Mutating a nanobody against a SnoaL-like domain-containing protein

The target is a SnoaL-like domain-containing protein from Actinomycetota.

Target sequence: MTSPLAVITSYFEALEAGDFATVAAMLADDVVWHQPGANRFSGTHHGSAAVGEMIGGMMTVSEGTFALRRNAPLMVNGSVVAAPVRWTARRAGAEMDGVGVDLMRVEDGEVAEVWLFTADPAEEDAFWGSASAGTR

Starting nanobody, numbered sequentially along the chain: EVQLVESGGGLVQPGGSLRLSCAASGFYFEFFSMSWVRQAPGKGLEWVATITGFKGKTDYVDSVKGRFTISRDNAKKSLYLQMNSLRAEDTAVYYCAKLHELYNEFDYRGQGTLVTVSS

Predicted complex (target, then binder):
């Protein structure tokens, strides 16, 4: 059994390298991901497909510049890892440089549940914006 | 600019096979669920199959299960539909579609490729 620390270390190594195929493989199929705030990505995302689409949306809004990395050593309590993180993103007329914590529960060698905590919800909400009702 | 371009349609006899392709550009293809939808003459759009982003899980409308296979190649930003054991009722314009709604993004489909199943 791979330790929670080893799992989350590998997760961030892949994420920081832009290796999203490996990131996807490390998420449980039924992963639950909780985003803070009141923006287009806020709320609970159920399943690895929904998490992928959240990330894809963030890349779309940020014109490919969204990046997230560890900001301090990982901290472990049982099956849960707290990861201090920093993220940056740019879009026309705006930029974001946020810090927070990903609280990540590991189960059976996979990421099972994540809560993102952000230090500045107002900045994040303003950058990501609200949902649009667009259809084809 | 998001673009989806379908190809591979044509005339085929019942029981035959075709492989449809869709070339995608202008978005981060690997993250998004992709679908094939079809429109038979005089009818509305019918969902055919979906393949998810990330893990590539597939689902199909009952009428094509066992006959059609959806697949994707993220490196080539391409979506495929292998259609076997074709029937007359499969005659339709087939569209590649990005159906997930990003709140600042349009839902997209291509111009379609015609599949005609006839003797």
């Amino acid at each position: 059994m791979t330790s929670p620390l080893a799992v989350i270390t590998s997760y961030f190594e892949a994420l920081e390298a832009g290796d999203f195929a490996t990131v996807a493989a490390m998420l449980a199929d039924d992963v639950v991901w909780h985003q803070p705030g009141a923006n287009r990505f806020s709320g609970t995302h159920h399943g690895s497909a929904a998490v992928g689409e959240m990330i894809g949306g963030m890349m779309t809004v940020s014109e490919g510049t969204f990046a997230l990395r560890r900001n301090a050593p990982l901290m472990v309590n049982g099956s849960v890892v707290a990861a201090p993180v920093r993220w940056t993103a740019r879009r026309a007329g705006a930029e974001m440089d946020g810090v927070g914590v990903d609280l990540m529960r590991v189960e059976d060698g996979e990421v099972a549940e994540v809560w993102l905590f952000t230090a500045d919800p107002a900045e994040e909400d303003a950058f990501w914006g609200s949902a649009s009702a667009g259809t084809r | 600019e998001v673009q989806l371009v379908e190809s591979g349609g044509g005339l085929v006899q019942p029981g035959g096979s075709l492989r449809l392709s869709c070339a995608a550009s202008g978005f981060y293809f690997e993250f998004f669920s992709m679908s094939w939808v079809r429109q038979a003459p005089g009818k509305g759009l019918e969902w055919v199959a979906t393949i998810t982003g990330f893990k590539g899980k597939t689902d199909y409308v009952d009428s094509v299960k066992g006959r059609f296979t959806i697949s994707r190649d993220n490196a080539k930003k391409s979506l495929y539909l292998q259609m076997n054991s074709l029937r007359a009722e499969d005659t339709a314009v087939y569209y590649c579609a990005k159906l997930h709604e990003l709140y600042n993004e349009f839902d997209y489909r291509g111009q379609g490729t015609l599949v005609t199943v006839s003797s």

Every structure and outcome here is a computed prediction, and none rests on measured binding.

Does the F32L variant hold on to the target more tightly? In the starting design, our first incumbent, F32 of the binder's CDR1 rests against target E53 and G56. Seemingly not; its predicted grip stays similar, and the incumbent stays. The leucine only grazes E53 and the pose shifts. Binder F31 and S33 lose their hydrogen bonds to target E53, while binder E101 gains contacts with target G56, G57 and T60, which may offset the loss.

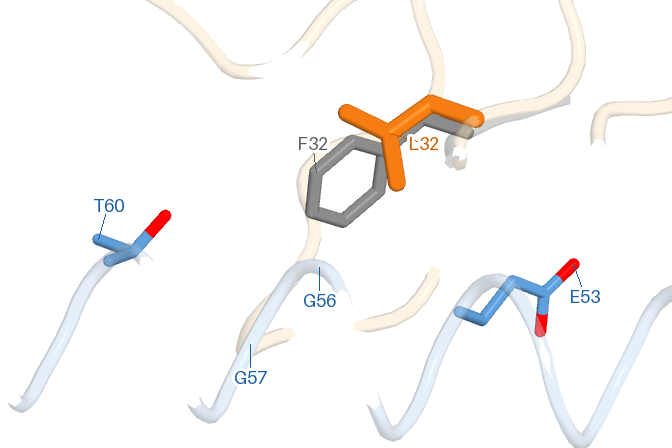
F32L, with the old side chain in gray, the new one in orange, and target E53, G56, G57 and T60 in blue. In every panel, a dashed line is a polar contact in that particular model; a bond that most other predictions lack is treated as absent in the text.

Could Y28A with G53A weaken the interaction? Binder Y28, in CDR1, lies against target M59, T60 and G64 and hydrogen-bonds to the G64 backbone, while binder G53, in CDR2, brushes target A49. Yes, the pair is predicted to weaken it greatly and is dropped. No reliable pose emerges to show why. Losing the ring or crowding the glycine's place could each contribute, and this round cannot separate them.

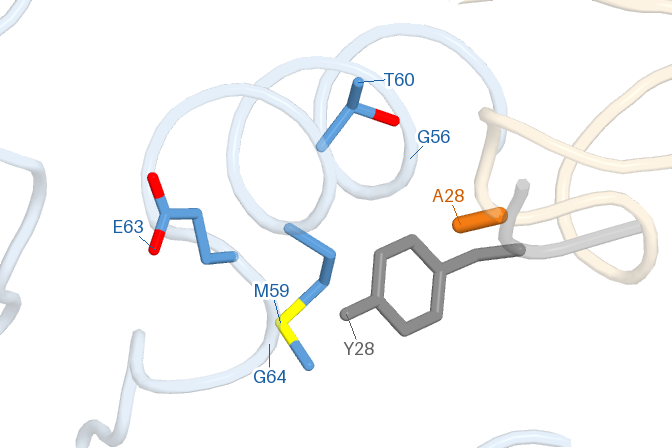
Y28A beside target M59, T60 and G64.

Compared with the incumbent, does Y28L improve binding? It puts leucine in place of the same tyrosine, which covers target M59, T60 and G64. No, predicted binding declines, and Y28 stays. The leucine reaches only M59, and binder F31 loses its backbone hydrogen bond to target E53. A hydrophobic side chain alone seems insufficient without the tyrosine's reach and hydrogen bonding.

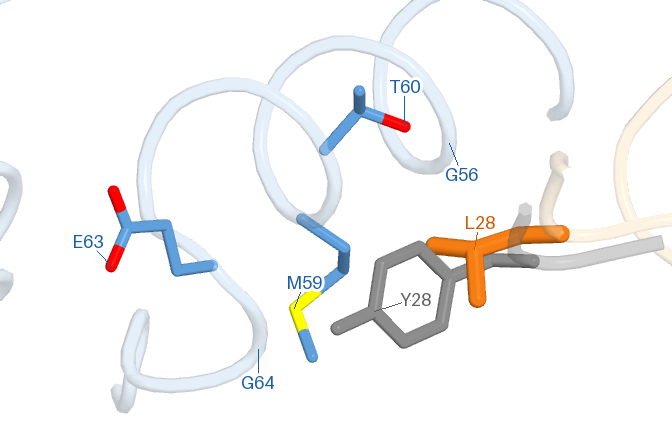
Y28L beside target M59, T60 and G64.

Does the L102I variant still hold on to the target as well as before? Binder L102, in CDR3, makes only glancing contact with target R40 and E53. Yes, about as well in the prediction, so the incumbent is unchanged. The isoleucine skims target R40, H45 and M54, and trading one loosely placed hydrophobic group for another probably matters little.

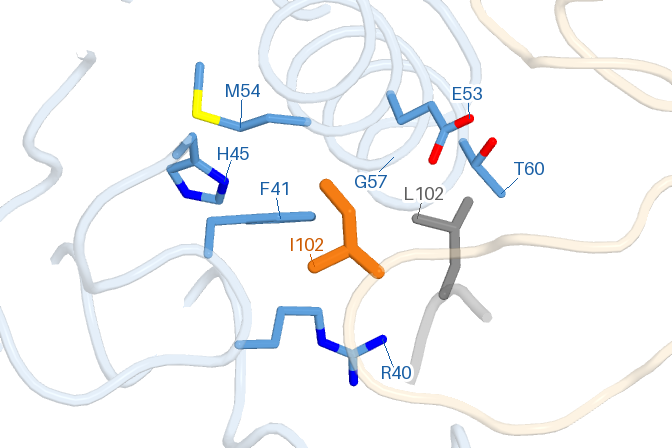
L102I among target R40, H45, E53 and M54.

Is binding gained or reduced with Y28A and T52G together? Binder Y28 sits on target M59, T60 and G64, and binder T52, in CDR2, leans on target A49. Predicted binding is sharply reduced, and neither mutation is kept. The variant cannot be placed on the target with confidence. Both mutations strip away contacting side chains, a plausible cause, but the share of each is unknown.

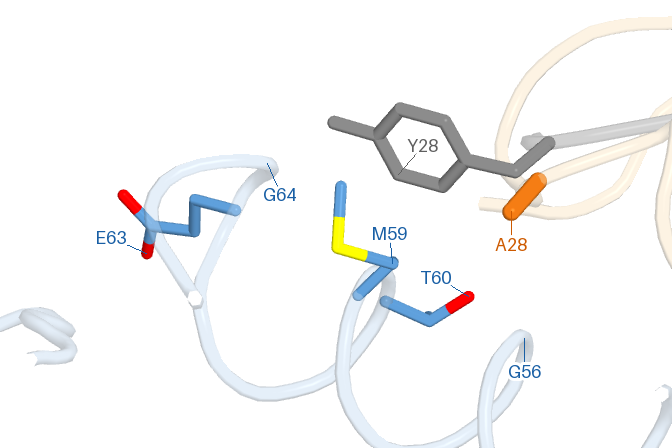
Y28A near target G56, M59, T60, E63 and G64.

Does the N104G variant grip the target more tightly? Binder N104, in CDR3, just reaches target R40. Seemingly not; its modelled grip stays similar, and N104 remains. The glycine has no lasting contact with the target, which suggests that the asparagine's light touch adds little.

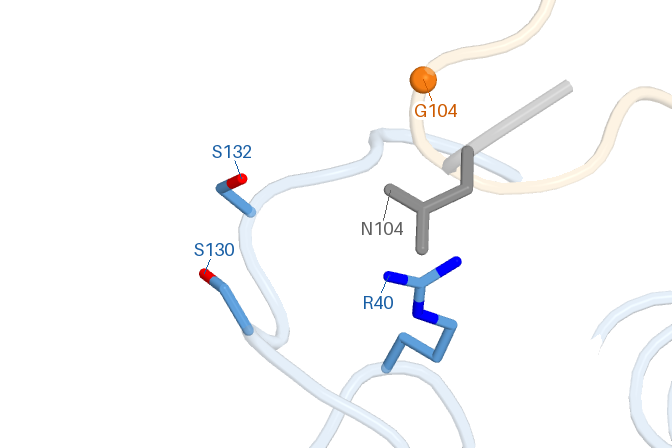
N104G with target R40, S130 and S132.

Could G53D weaken the interaction? Binder G53 has no side chain and only brushes target A49. Yes, it is expected to weaken it, and the glycine stays. With no dependable pose, contacts cannot explain the result. The CDR2 loop may need glycine's small size or backbone freedom, which would also fit the earlier variant containing G53A.

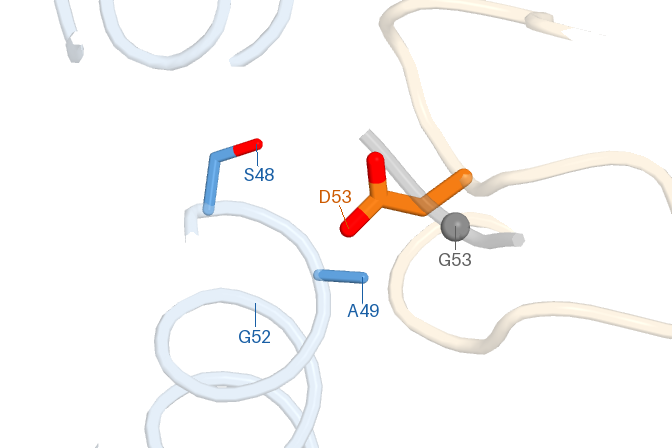
G53D beside target S48, A49 and G52.

Does the L99K version bind better than the incumbent? Binder L99, in CDR3, has no stable contact with the target. Yes, predicted binding improves, and this variant becomes the incumbent. The lysine lies along target E53 and forms a salt bridge with it. The gain likely comes from giving a positive partner to an acidic residue that the binder's CDR1 already holds by hydrogen bonds.

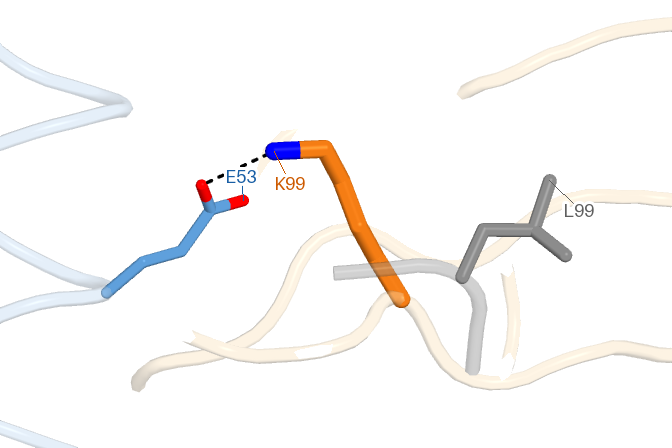
L99K with target E53.

Does the L102E variant hold on as well as before? In the new incumbent, binder L102 rests against target R40 and F41. Yes, it is predicted to hold about as well, and it is not adopted. The glutamate only grazes R40 and forms no salt bridge. Opposite charges in the same neighborhood apparently do not guarantee a gain.

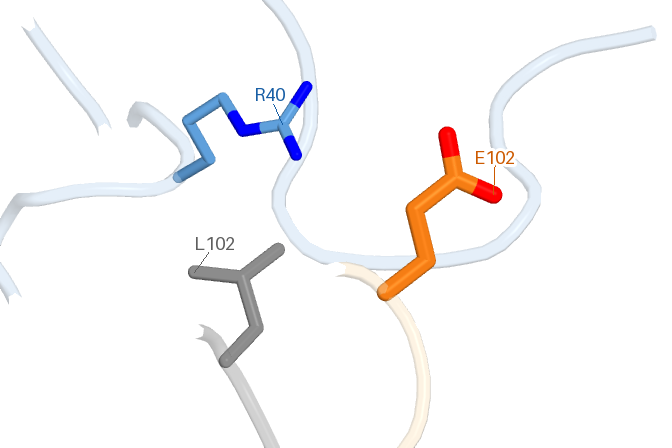
L102E near target R40, with the old binder laid onto the new pose.

Is binding gained or reduced with K55F? Binder K55, in CDR2, touches target A24 and S48, hydrogen-bonds to the backbone of target L27 and forms a salt bridge with target D29. Computed binding is greatly reduced, so K55 stays. No trustworthy pose is found. A phenylalanine side chain has neither a charge nor a hydrogen-bond donor, so it probably cannot serve this polar patch.

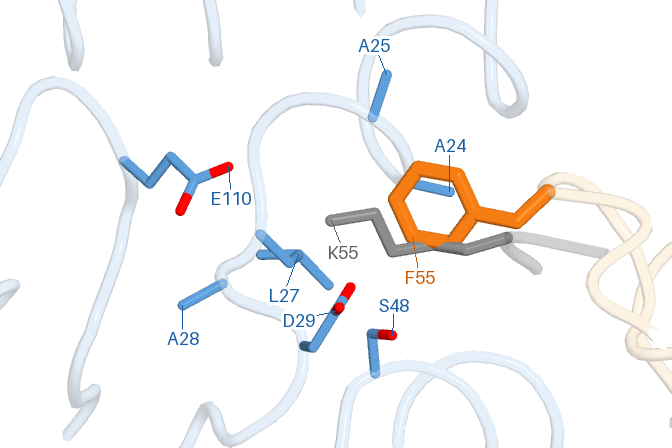
K55F among target A24, L27, D29, S48 and E110.

Does a variant with both E101F and L102E hold on more tightly? In the binder's CDR3, E101 lies against target G57, and L102 against target R40 and F41. Seemingly yes; the predicted grip tightens, and both mutations join L99K in the incumbent. F101 nestles among target F41, G57, T60 and V61, while E102 forms a salt bridge with target R40 and hydrogen bonds with target S132. An aromatic ring plausibly suits that largely nonpolar patch better than a carboxylate. Since L102E alone makes little difference, the ring may also help position the glutamate, although E101F is not tested alone.

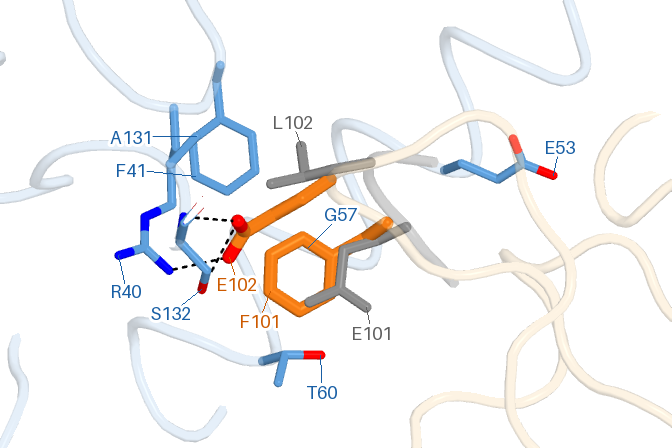
E101F and L102E with target R40, F41, G57, T60 and S132.

Could H100G weaken the interaction? Binder H100, in CDR3, makes no persistent contact with the target. Unlikely; it is predicted to strengthen it, and the mutation is carried into the incumbent. The glycine merely brushes target E53, so contacts do not explain the gain. Perhaps a smaller, more flexible residue lets its neighbors in the loop settle with less strain.

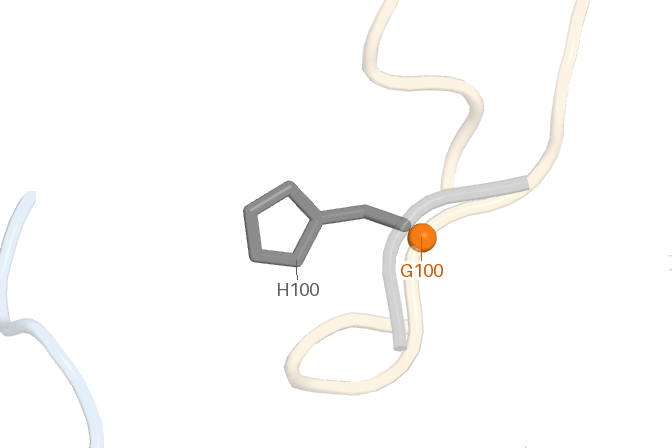
H100G, with no target residue close enough to be drawn.

Against the incumbent, does S33A improve binding? Binder S33, in CDR1, hydrogen-bonds to target E53 through both its backbone and its hydroxyl. No, predicted binding declines steeply, and the serine stays. The alanine hardly meets E53, and binder K99 loses its packing and salt bridge there too. Binder E102 leaves target A131, while binder K55 picks up target A25. The small hydroxyl probably holds E53 where the lysine can reach it.

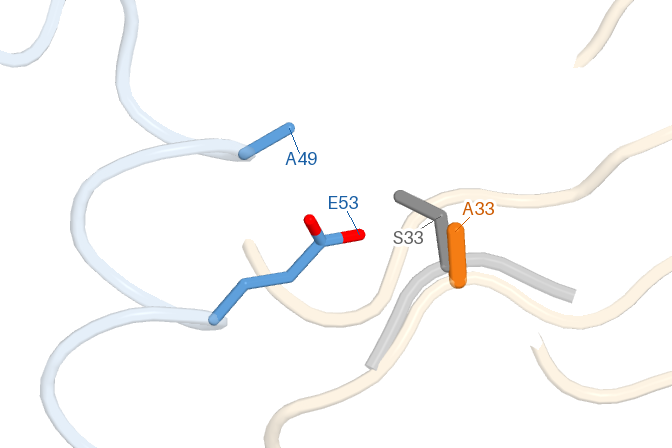
S33A beside target A49 and E53.

Does the Y28K variant still hold on as well as before? Binder Y28 continues to cover target M59, T60 and G64, with its hydrogen bond to the G64 backbone. No, it is predicted to hold on less well and is set aside. The lysine keeps only a faint contact with M59. Like leucine, it seems unable to replace a broad ring tipped with a hydroxyl.

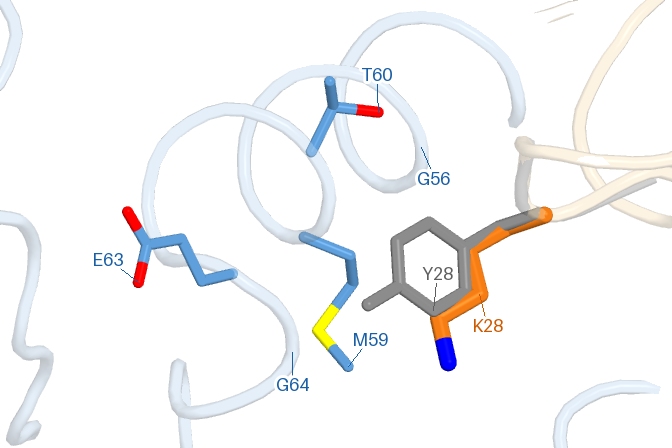
Y28K beside target M59, T60 and G64.

Is binding gained or reduced with F54Q? Binder F54, in CDR2, is tucked against target A24, L27, S48, G52 and I55. It is reduced by a large margin in the prediction, and F54 stays. The glutamine retains only A24. Binder K55 also loses its contact with target A24 and a salt bridge it has by now made with target E110, and binder E102 parts from target A131. A polar amide likely fills this mostly hydrophobic spot poorly, unsettling the neighboring lysine as well.

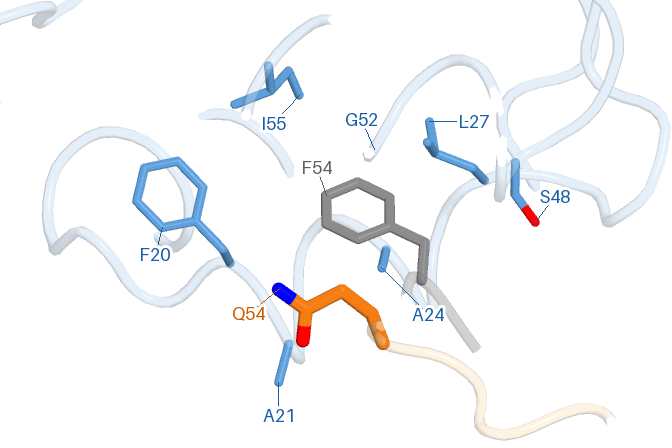
F54Q among target A24, L27, S48, G52 and I55.

Does a variant with F31M and K99R grip more tightly? Binder F31, in CDR1, presses on target F20, G52, I55, G56 and M59, and binder K99 has its salt bridge with target E53. Seemingly not; the modelled grip loosens greatly, and both mutations are dropped. The methionine keeps F31's backbone hydrogen bond to E53 but loses G52 and M59, and the arginine scarcely reaches E53. Binder K55 loses target A24 and E110, and binder F101 loses target T60. Shape may matter here even when hydrophobicity and charge are preserved, but neither mutation can be blamed alone.

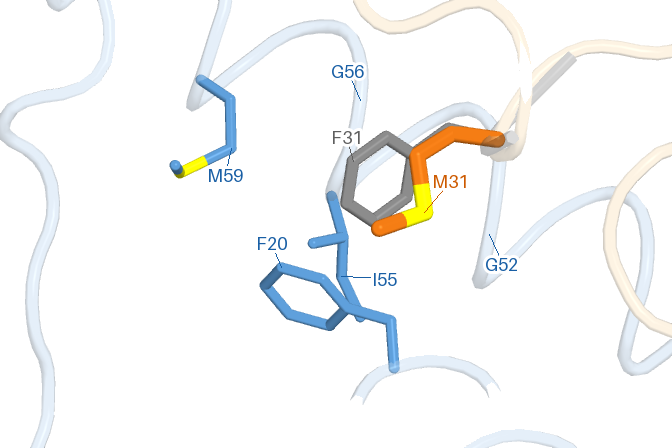
F31M with target F20, G52, I55, G56 and M59.

Could K57T weaken the interaction? Binder K57, in CDR2, forms a salt bridge with target D29. Yes, weaker binding is predicted, and K57 is retained. The threonine makes no lasting target contact. Binder F31 also slips from target M59, binder F54 leaves target S48, and binder S33 loses its backbone hydrogen bond to target E53. The salt bridge may therefore help seat both CDR1 and CDR2.

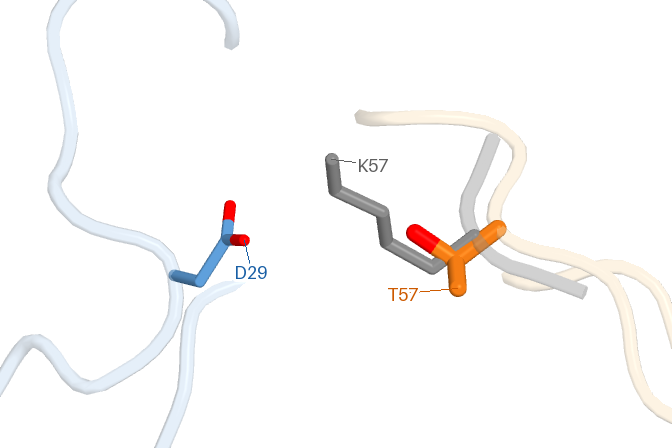
K57T with target D29.

Compared with the incumbent, does E102L improve binding? It restores the original leucine where binder E102 forms a salt bridge with target R40, touches target A131 and S132, and hydrogen-bonds to the S132 backbone. No, computed binding declines, and E102 stays. The leucine simply rests on R40. Binder K99 loses its hold on target E53 and binder F101 leaves target T60, though binder K55 gains packing against target D29. Glutamate thus contributes in this loop despite making little difference earlier, so its value appears to depend on binder F101, G100 or both.

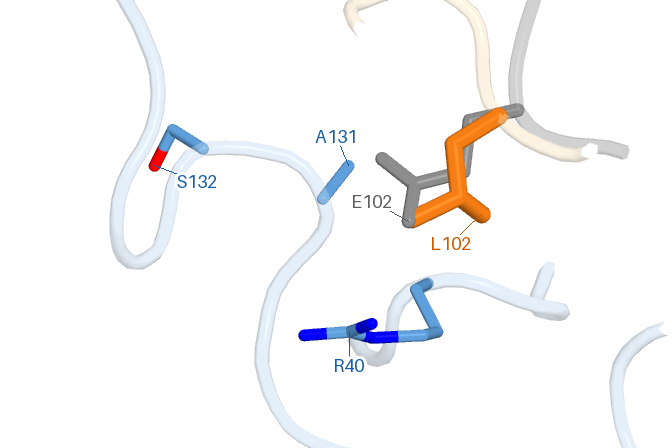
E102L with target R40, A131 and S132.

The best design overall carries L99K, H100G, E101F and L102E, all in CDR3. It is predicted to bind far better than the starting design, and its interface is modelled with confidence.

Final sequence: EVQLVESGGGLVQPGGSLRLSCAASGFYFEFFSMSWVRQAPGKGLEWVATITGFKGKTDYVDSVKGRFTISRDNAKKSLYLQMNSLRAEDTAVYYCAKKGFEYNEFDYRGQGTLVTVSS

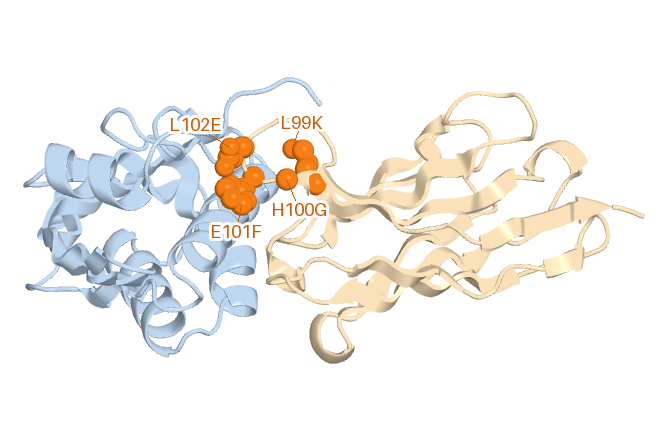
The whole final complex, with the target in pale blue, the binder in pale orange and the side chains that differ from the start as orange spheres.

Against this target, the predictions favor aromatic side chains on and around the exposed helices. Binder Y28 covers target M59 and T60 and hydrogen-bonds to G64, and binder F54 fills the patch around target A24, L27 and I55. Binder F31, near target F20, and binder F101, near target F41 and V61, fit the same pattern, though their evidence comes from paired mutations.

They also favor well-placed partners for the target's charges: the binder's S33 hydroxyl and K99 for target E53, binder lysines at 55 and 57 for target D29, and binder E102 for target R40. That glutamate is favored in a loop that also carries G100 and F101.

Predicted binding suffers when the binder's rings at 28 or 54 give way to aliphatic or polar side chains, when the hydroxyl at 33 or the positive charge at 55 or 57 is removed, or when aspartate replaces the glycine at 53, so these changes are best avoided. Binder positions 32 and 104 appear more forgiving, at least toward the substitutions tried.